Student: What is the target, and where does the binder sit?

Tutor: It is a SET domain-containing protein from Rhodobacterales, possibly just one domain of it. A nanobody sits against a patch of loops and strands, with a helix contributing one residue. The structures and the effect of each change are inferred from computation, not measured.

Student: Here is the target sequence: MLLVNHYVSQSPIHGLGVFTREPIRAGNTVWRYDPMFDVDIPASALAHFPEEAVETVLHHAEFIPHLQVFRLGNDGDMFMNHSETPSLIDCGEEMIAARDLPAGTELTCNYAHVCVLGFADTAPAPLIHGPLIHGPLMHGVAA

And the starting nanobody, our first incumbent: EVQLVESGGGLVQAGGSLRLSCVASGITFSSDEMAWYRQPPGNERDWVATIQDETTYYADSVKGRFTVSRDNAKNTLYLQMNSLEPEDTATYYCWDLRKKIWGQGTLVTVSS

The two are predicted to dock like this:
């Protein structure tokens, strides 16, 4: 759950993005997991989802290895774009501002650091879909 | 056991320079975002600088005077402080943002 006043708008990075309405001091918590607001989807449940729903989860949710869940946000945080120099740093169940962020700054994270598994799927040998999708996945499934 | 240990603090005259070091033990922090904070006497901790990979960011009060860098082979974060002012007097802390680990701090005193 985003803890700051924010808006969704066209992003120079990709598609829509999330932007802060207010200045944020370095080190402040900007996002926090809330079990009453955010959704934990058991990885085993993906076997029962339609393919497009599985793809949505893999591209938008943080994978939590020790819980075997996909943690999906339920607000503007679903539009948060990737950056190699992100404004927000993942510290587990919280994200903090890496530096002072003026009002209107785009809120970004590093998808590899938050374990967005679908992000790694663009690499030459991602096997993220294999364990959750029936078929010959080890050979680069043609569809 | 993960620890961050700052060193290089001391007494310096205004206009002088100091180089602070922060050494990590029990881990490597080669990919982690690292920051320097400072706590002036009787005040809250203030952000000084952040390094994200090769990119650096600075608080307005230290821009052009301070330089953050790191040596991943030595597992060490640096803060080069030039043109020091009495207002720079503080305990300086390094912080691993991802692991949420603070160092113990090193005192810098700038005399007029």
């Amino acid at each position: 759950m985003l803890l700051v006043n924010h808006y969704v708008s066209q992003s120079p990075i990709h598609g829509l993005g999330v932007f802060t309405r207010e200045p944020i001091r370095a080190g402040n918590t900007v996002w926090r997991y809330d079990p009453m607001f955010d959704v934990d989807i058991p990885a085993s449940a993906l076997a029962h989802f339609p393919e497009e729903a599985v793809e949505t989860v893999l591209h938008h949710a943080e994978f939590i290895p020790h819980l075997q869940v996909f943690r999906l946000g339920n607000d503007g945080d679903m539009f948060m774009n990737h950056s190699e120099t992100p404004s927000l740093i993942d510290c587990g169940e919280e994200m903090i501002a890496a530096r002072d962020l003026p009002a209107g700054t785009e809120l970004t994270c590093n998808y590899a650091h938050v374990c967005v598994l679908g992000f790694a799927d663009t690499a030459p040998a991602p096997l993220i879909h294999g364990p959750l999708i029936h078929g010959p996945l080890m050979h680069g499934v043609a569809a | 056991e993960v620890q961050l240990v700052e060193s290089g603090g001391g007494l310096v005259q205004a206009g002088g320079s100091l180089r602070l070091s922060c050494v990590a033990s029990g881990i490597t922090f080669s990919s982690d975002e690292m920051a320097w904070y400072r706590q002036p006497p009787g005040n809250e901790r203030d952000w000084v600088a952040t390094i994200q990979d090769e990119t650096t960011y600075y608080a307005d009060s230290v821009k052009g005077r301070f330089t953050v860098s790191r040596d991943n082979a030595k597992n060490t974060l640096y803060l080069q402080m030039n043109s020091l002012e009495p207002e720079d007097t503080a305990t300086y802390y390094c912080w691993d943002l991802r692991k949420k680990i603070w160092g113990q701090g090193t005192l810098v005193t700038v005399s007029s």

Numbering runs sequentially along each chain, with no antibody scheme. What does Leu97Ile/Arg98Met do? In the binder's CDR3, Leu97 rests on the target's Ile89, Ile96 and Ala98, and Arg98 on its Ile89 and His113.

Tutor: It is predicted to diminish binding sharply. The candidate has no reliable pose, so its contacts are unknown. Losing arginine's charge or reshaping its neighbor could be responsible.

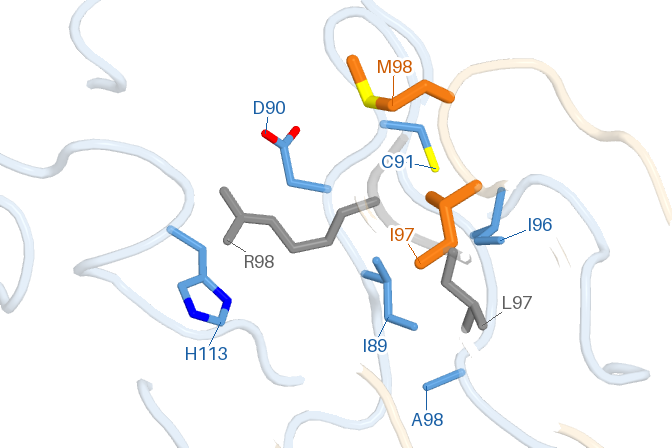
Leu97Ile/Arg98Met near target Ile89, Ile96 and His113, with old side chains gray, new ones orange and target residues blue. Dashes in these pictures mark polar contacts in a single prediction; the discussion ignores those that don't recur across predictions.

Student: And Thr50Lys/Leu97Met? Besides replacing the leucine, this removes CDR2's Thr50, which hydrogen-bonds to the backbone of target Ala98.

Tutor: Expect a much weaker binder, with no settled placement. A long, charged lysine may not fit where threonine reaches the backbone, though methionine could contribute.

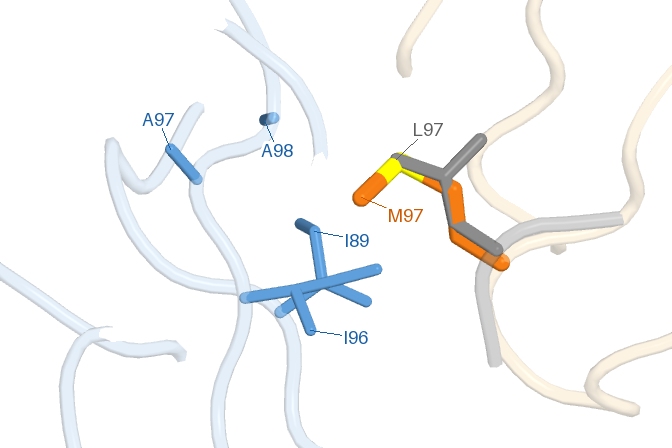
Leu97Met laid onto the incumbent's pose, near target Ile89, Ile96 and Ala98.

Student: What about Tyr57His/Leu97Arg/Lys100Arg? CDR2's Tyr57 lies against target Arg99, while CDR3's Lys100 touches target Cys91 and forms a salt bridge with Glu94.

Tutor: Predicted binding falls steeply, and the pose is uncertain. Position 100 keeps its charge, but arginine at 97 would put a charge against hydrophobic side chains, a plausible cost.

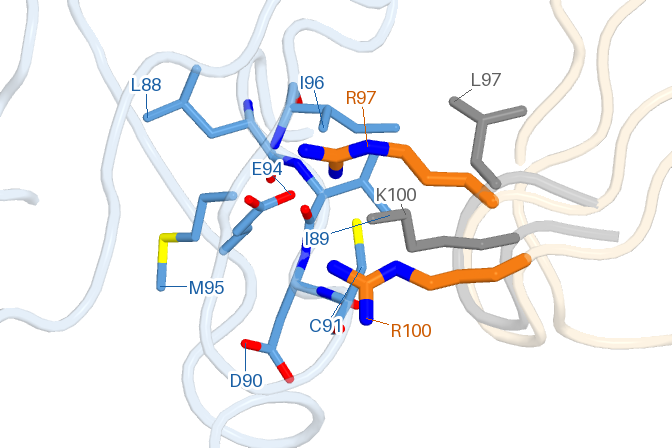
Leu97Arg and Lys100Arg overlaid on the incumbent's pose, near target Ile89, Glu94 and Ile96.

Student: How does Gln52Thr/Arg98Tyr fare? Gln52, in CDR2, touches target Thr85 and hydrogen-bonds to Arg99 and the Pro86 backbone.

Tutor: This candidate is expected to bind far more weakly and has no dependable pose. Threonine is probably too short to make both of glutamine's bonds, though the tyrosine may matter too.

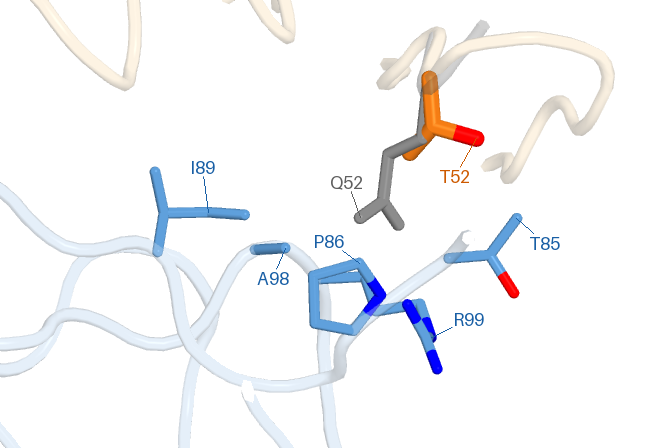
Gln52Thr placed on the incumbent's pose, near target Thr85, Pro86 and Arg99.

Student: Suppose the same tyrosine comes in Tyr57Arg/Arg98Tyr, replacing the ring beside target Arg99?

Tutor: That is predicted to diminish binding greatly, leaving the contacts unresolved. An aromatic ring can stack against arginine, whereas a second arginine may repel it. Arg98Tyr appears in both losses, but never alone.

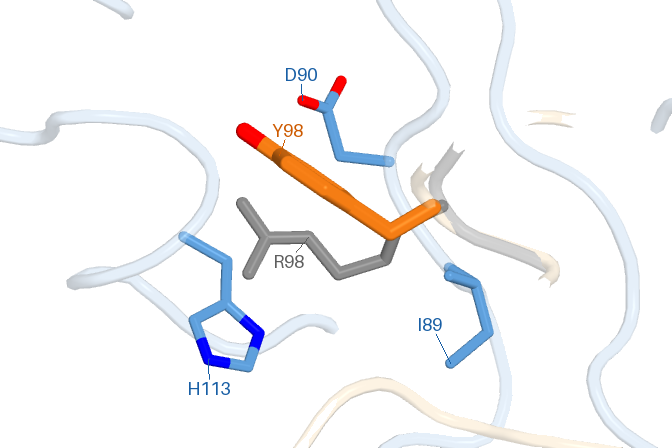
Arg98Tyr overlaid on the incumbent's pose, near target Ile89, Asp90 and His113.

Student: Tyr57Trp/Leu97Asn/Arg98Ala enlarges that ring and alters both CDR3 residues touching target Ile89. What follows?

Tutor: A much weaker binder is predicted, without a trustworthy pose. Polar asparagine and small alanine would probably cover Ile89 poorly, so this says little about tryptophan.

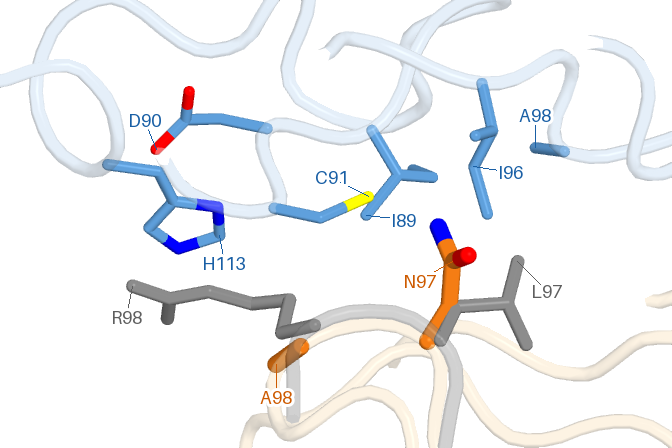
Leu97Asn and Arg98Ala laid onto the incumbent's pose, near target Ile89, Ile96 and His113.

Student: And Tyr57Leu/Leu97Ile/Arg98Ile, with aliphatic side chains at all three positions facing target Arg99 and Ile89?

Tutor: Modelled binding drops heavily, and no clear arrangement emerges. Hydrophobicity alone seems insufficient: the ring at 57 and arginine's reach and charge are both gone.

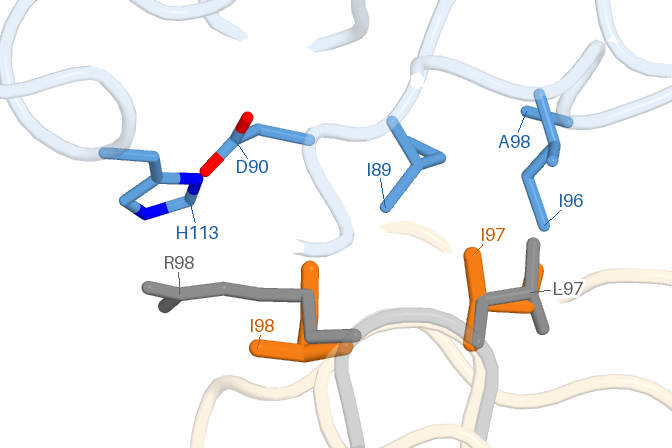
Leu97Ile and Arg98Ile placed on the incumbent's pose, near target Ile89, Ile96 and His113.

Student: What does Leu97Pro/Arg98Pro do to CDR3's contacts with target Ile89, Ile96, Ala98 and His113?

Tutor: It is expected to make a far weaker binder, whose position is unclear. Consecutive prolines restrict the backbone and remove its amide hydrogens, which may distort the loop.

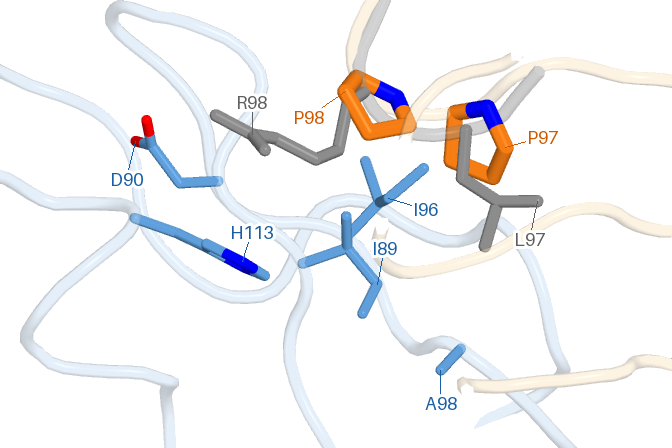
Leu97Pro/Arg98Pro overlaid on the incumbent's pose, near target Ile89, Ile96 and His113.

Student: Take Glu33Tyr/Lys100Gly. CDR1's Glu33 leans on target Ile89, and Lys100 pairs with target Glu94.

Tutor: The prediction is a large loss of binding, with no convincing pose. Glycine cannot form the salt bridge, and tyrosine may crowd Ile89.

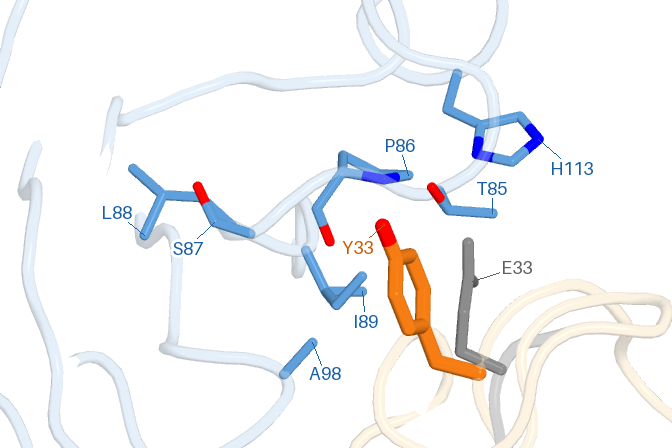
Glu33Tyr laid onto the incumbent's pose, near target Pro86 and Ile89.

Student: Glu33Asn/Leu97Phe/Arg98Val replaces all three residues touching target Ile89. How does that go?

Tutor: It is predicted to diminish binding severely, and the contacts cannot be read. Two charges vanish while a rigid ring arrives, and any of these could upset the fit.

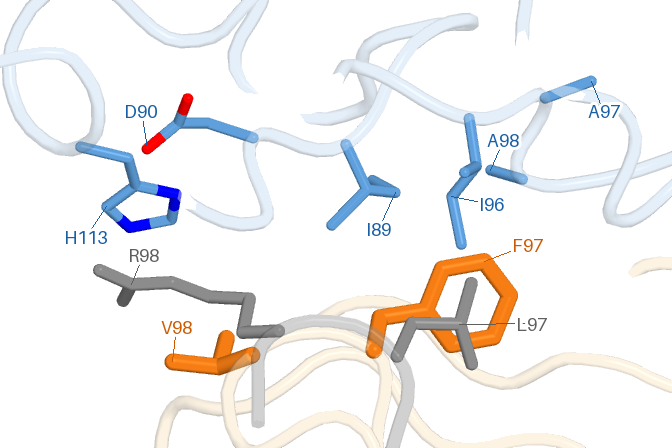
Leu97Phe and Arg98Val placed on the incumbent's pose, near target Ile89, Ile96 and His113.

Student: What of Trp95Tyr/Leu97Tyr/Arg98Leu? Alongside that same CDR3 pair, Trp95 rests against target Gly27 and Ile96.

Tutor: A weaker binder is expected, though the drop is less severe than the earlier ones. There is still no reliable pose, so contacts cannot explain the difference. Tyrosine may be too bulky at 97.

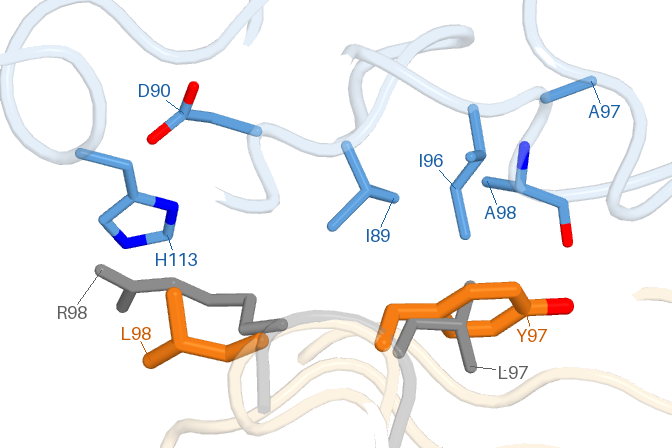
Leu97Tyr and Arg98Leu overlaid on the incumbent's pose, near target Ile89, Ile96 and His113.

Student: And Glu33Asp/Thr50Tyr/Leu97Phe, altering two contacts with target Ile89 and the bond to the Ala98 backbone?

Tutor: Predicted binding is greatly diminished, with the placement unresolved. Positions 50 and 97 both adjoin target Ala98, where two new rings may not find room.

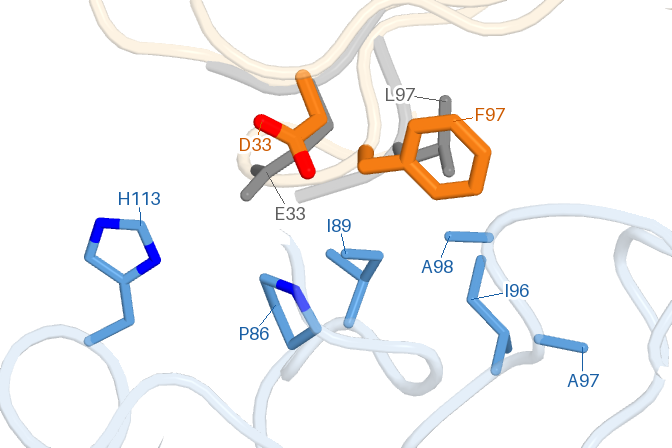
Glu33Asp and Leu97Phe laid onto the incumbent's pose, near target Ile89, Ile96 and Ala98.

Student: Consider Glu33Tyr/Gln52Asn/Arg98Lys. Glu33 and Arg98 touch target Ile89, and Gln52 bonds to Pro86 and Arg99.

Tutor: This should be a much weaker binder by prediction, again lacking a firm pose. Asparagine and lysine keep similar chemistry but may fall short of the original contacts, and tyrosine adds bulk.

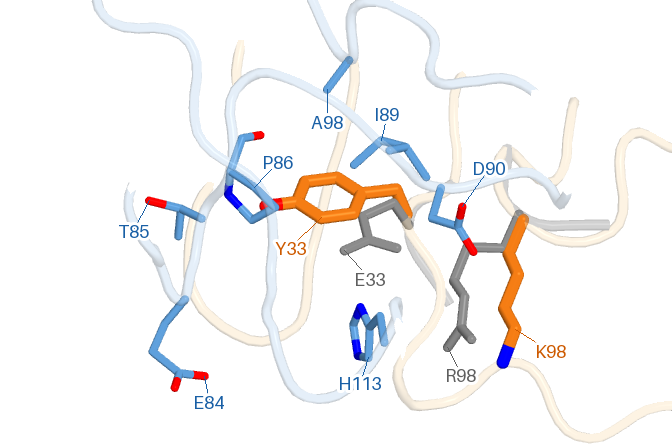
Glu33Tyr and Arg98Lys placed on the incumbent's pose, near target Pro86, Ile89 and His113.

Student: What about Glu33Asp/Tyr57Phe/Leu97Ile? Glu33 touches target Ile89, Tyr57 touches Arg99, and Leu97 touches Ile89, Ile96 and Ala98.

Tutor: It is predicted to boost binding and becomes the incumbent, carrying all three changes forward. Asp33 still meets Ile89, Phe57 still lies against Arg99, and Ile97 keeps both isoleucines but loses Ala98. The binder's Arg98 gains a hydrogen bond to the backbone of target His113.

These modest changes preserve the acid, ring and aliphatic side chain, perhaps letting CDR3 settle better. None earns individual credit. Asp33 and Ile97 also appeared in losing candidates, so their companion changes may have caused those losses.

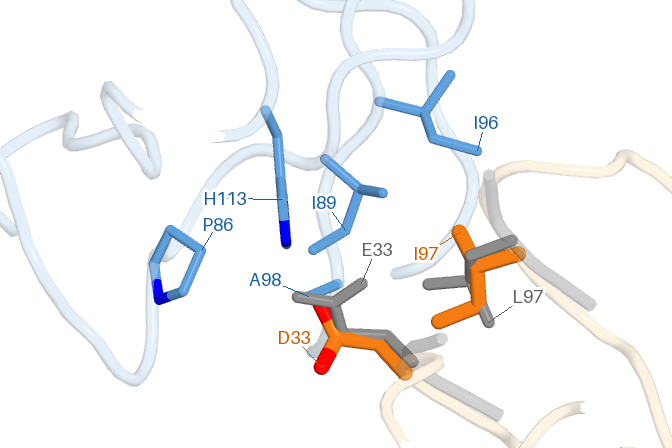
Glu33Asp and Leu97Ile near target Ile89, Ile96, Ala98 and His113.

Student: From there, what does Thr55Gln/Phe57Gln/Arg98His do? CDR2's Thr55 only grazes target Thr85, and Phe57 rests on Arg99. Arg98 now touches Ile89 and His113, forms a salt bridge with Asp90, and hydrogen-bonds to His113's side chain and backbone.

Tutor: It is expected to bind far more weakly than the incumbent, with no credible pose. Histidine, shorter and mostly neutral, is unlikely to reproduce that network, and glutamine gives up the ring at 57.

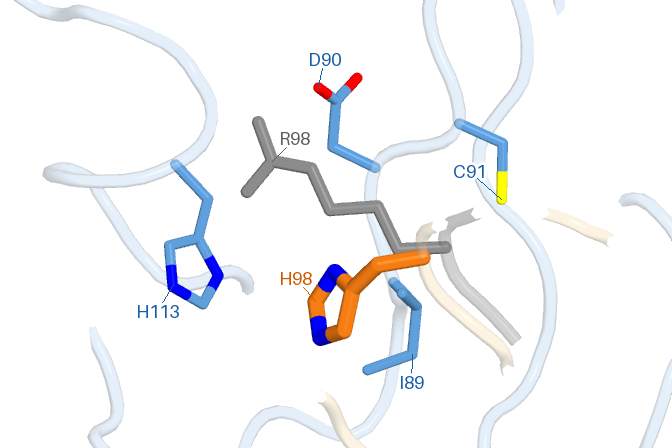
Arg98His overlaid on the incumbent's pose, near target Ile89, Asp90 and His113.

Student: And Asp53Gly/Trp95Phe? In the incumbent, CDR2's Asp53 has no consistent target contact, and Trp95 touches target Ile96.

Tutor: A stronger binder is predicted, and both changes are kept. Gly53 has no consistent contact either, while Phe95 stays on Ile96. Framework Asp46 regains a salt bridge to target Arg25 seen in the starting design, and Arg98 loses its bond to the His113 backbone. A smaller ring might seat better, or glycine might relax CDR2, but the contacts don't settle it.

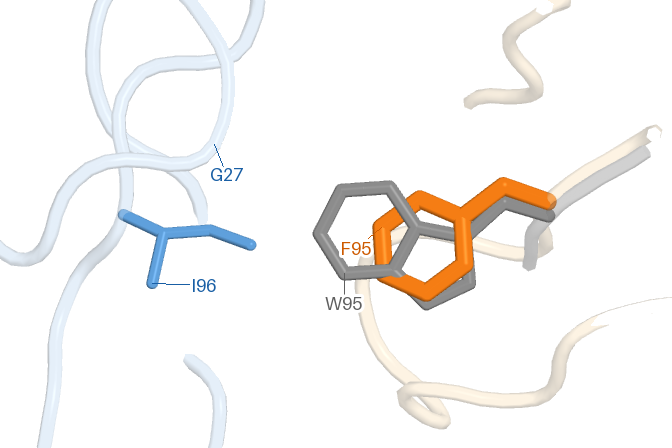
Trp95Phe near target Gly27 and Ile96.

Student: Which design is best overall?

Tutor: That one, with Glu33Asp/Asp53Gly/Tyr57Phe/Trp95Phe/Leu97Ile. It is expected to be a much stronger binder than the start, though its modelled interface is only moderately confident.

Its sequence is: EVQLVESGGGLVQAGGSLRLSCVASGITFSSDDMAWYRQPPGNERDWVATIQGETTFYADSVKGRFTVSRDNAKNTLYLQMNSLEPEDTATYYCFDIRKKIWGQGTLVTVSS

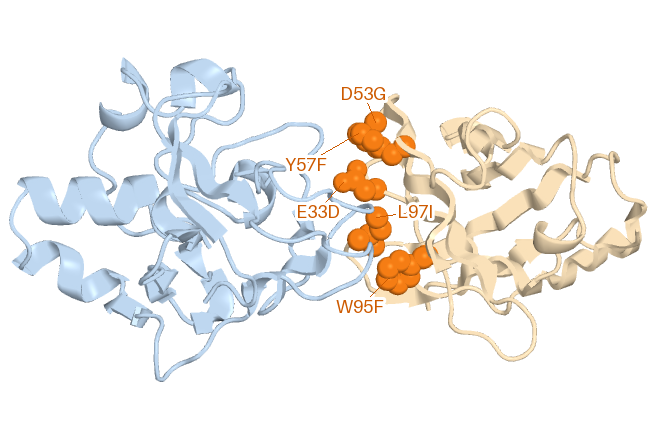
The final complex, with the target pale blue, the binder pale orange and side chains differing from the start as orange spheres.

Student: So what does this target want from a binder?

Tutor: The predictions favor compact hydrophobic cover for the target's Ile89 and Ile96: binder Phe95 on Ile96, and Ile97 on both, also reaching Ala98 in the final model. A short acid at 33 borders Ile89. Target Arg99 suits an aromatic ring at 57, with framework Trp47 alongside.

Polar contacts surround this. Binder Thr50 and Tyr37 bond to the backbone of target Ala98 and Gly27, respectively, and Gln52 to Pro86 and Arg99. Binder Lys100 pairs with target Glu94, and Glu44 and Asp46 with Arg25. The framework contacts were never varied.

Keeping Arg98 also looks prudent, since every candidate replacing it lost ground, although it is absent from the final model's listed contacts. The predictions discourage bulk at 33 and 50, shortening Gln52, losing the ring at 57, and aromatic, polar or proline residues at 97. Changes always came in groups, so these are tendencies rather than rules for single residues.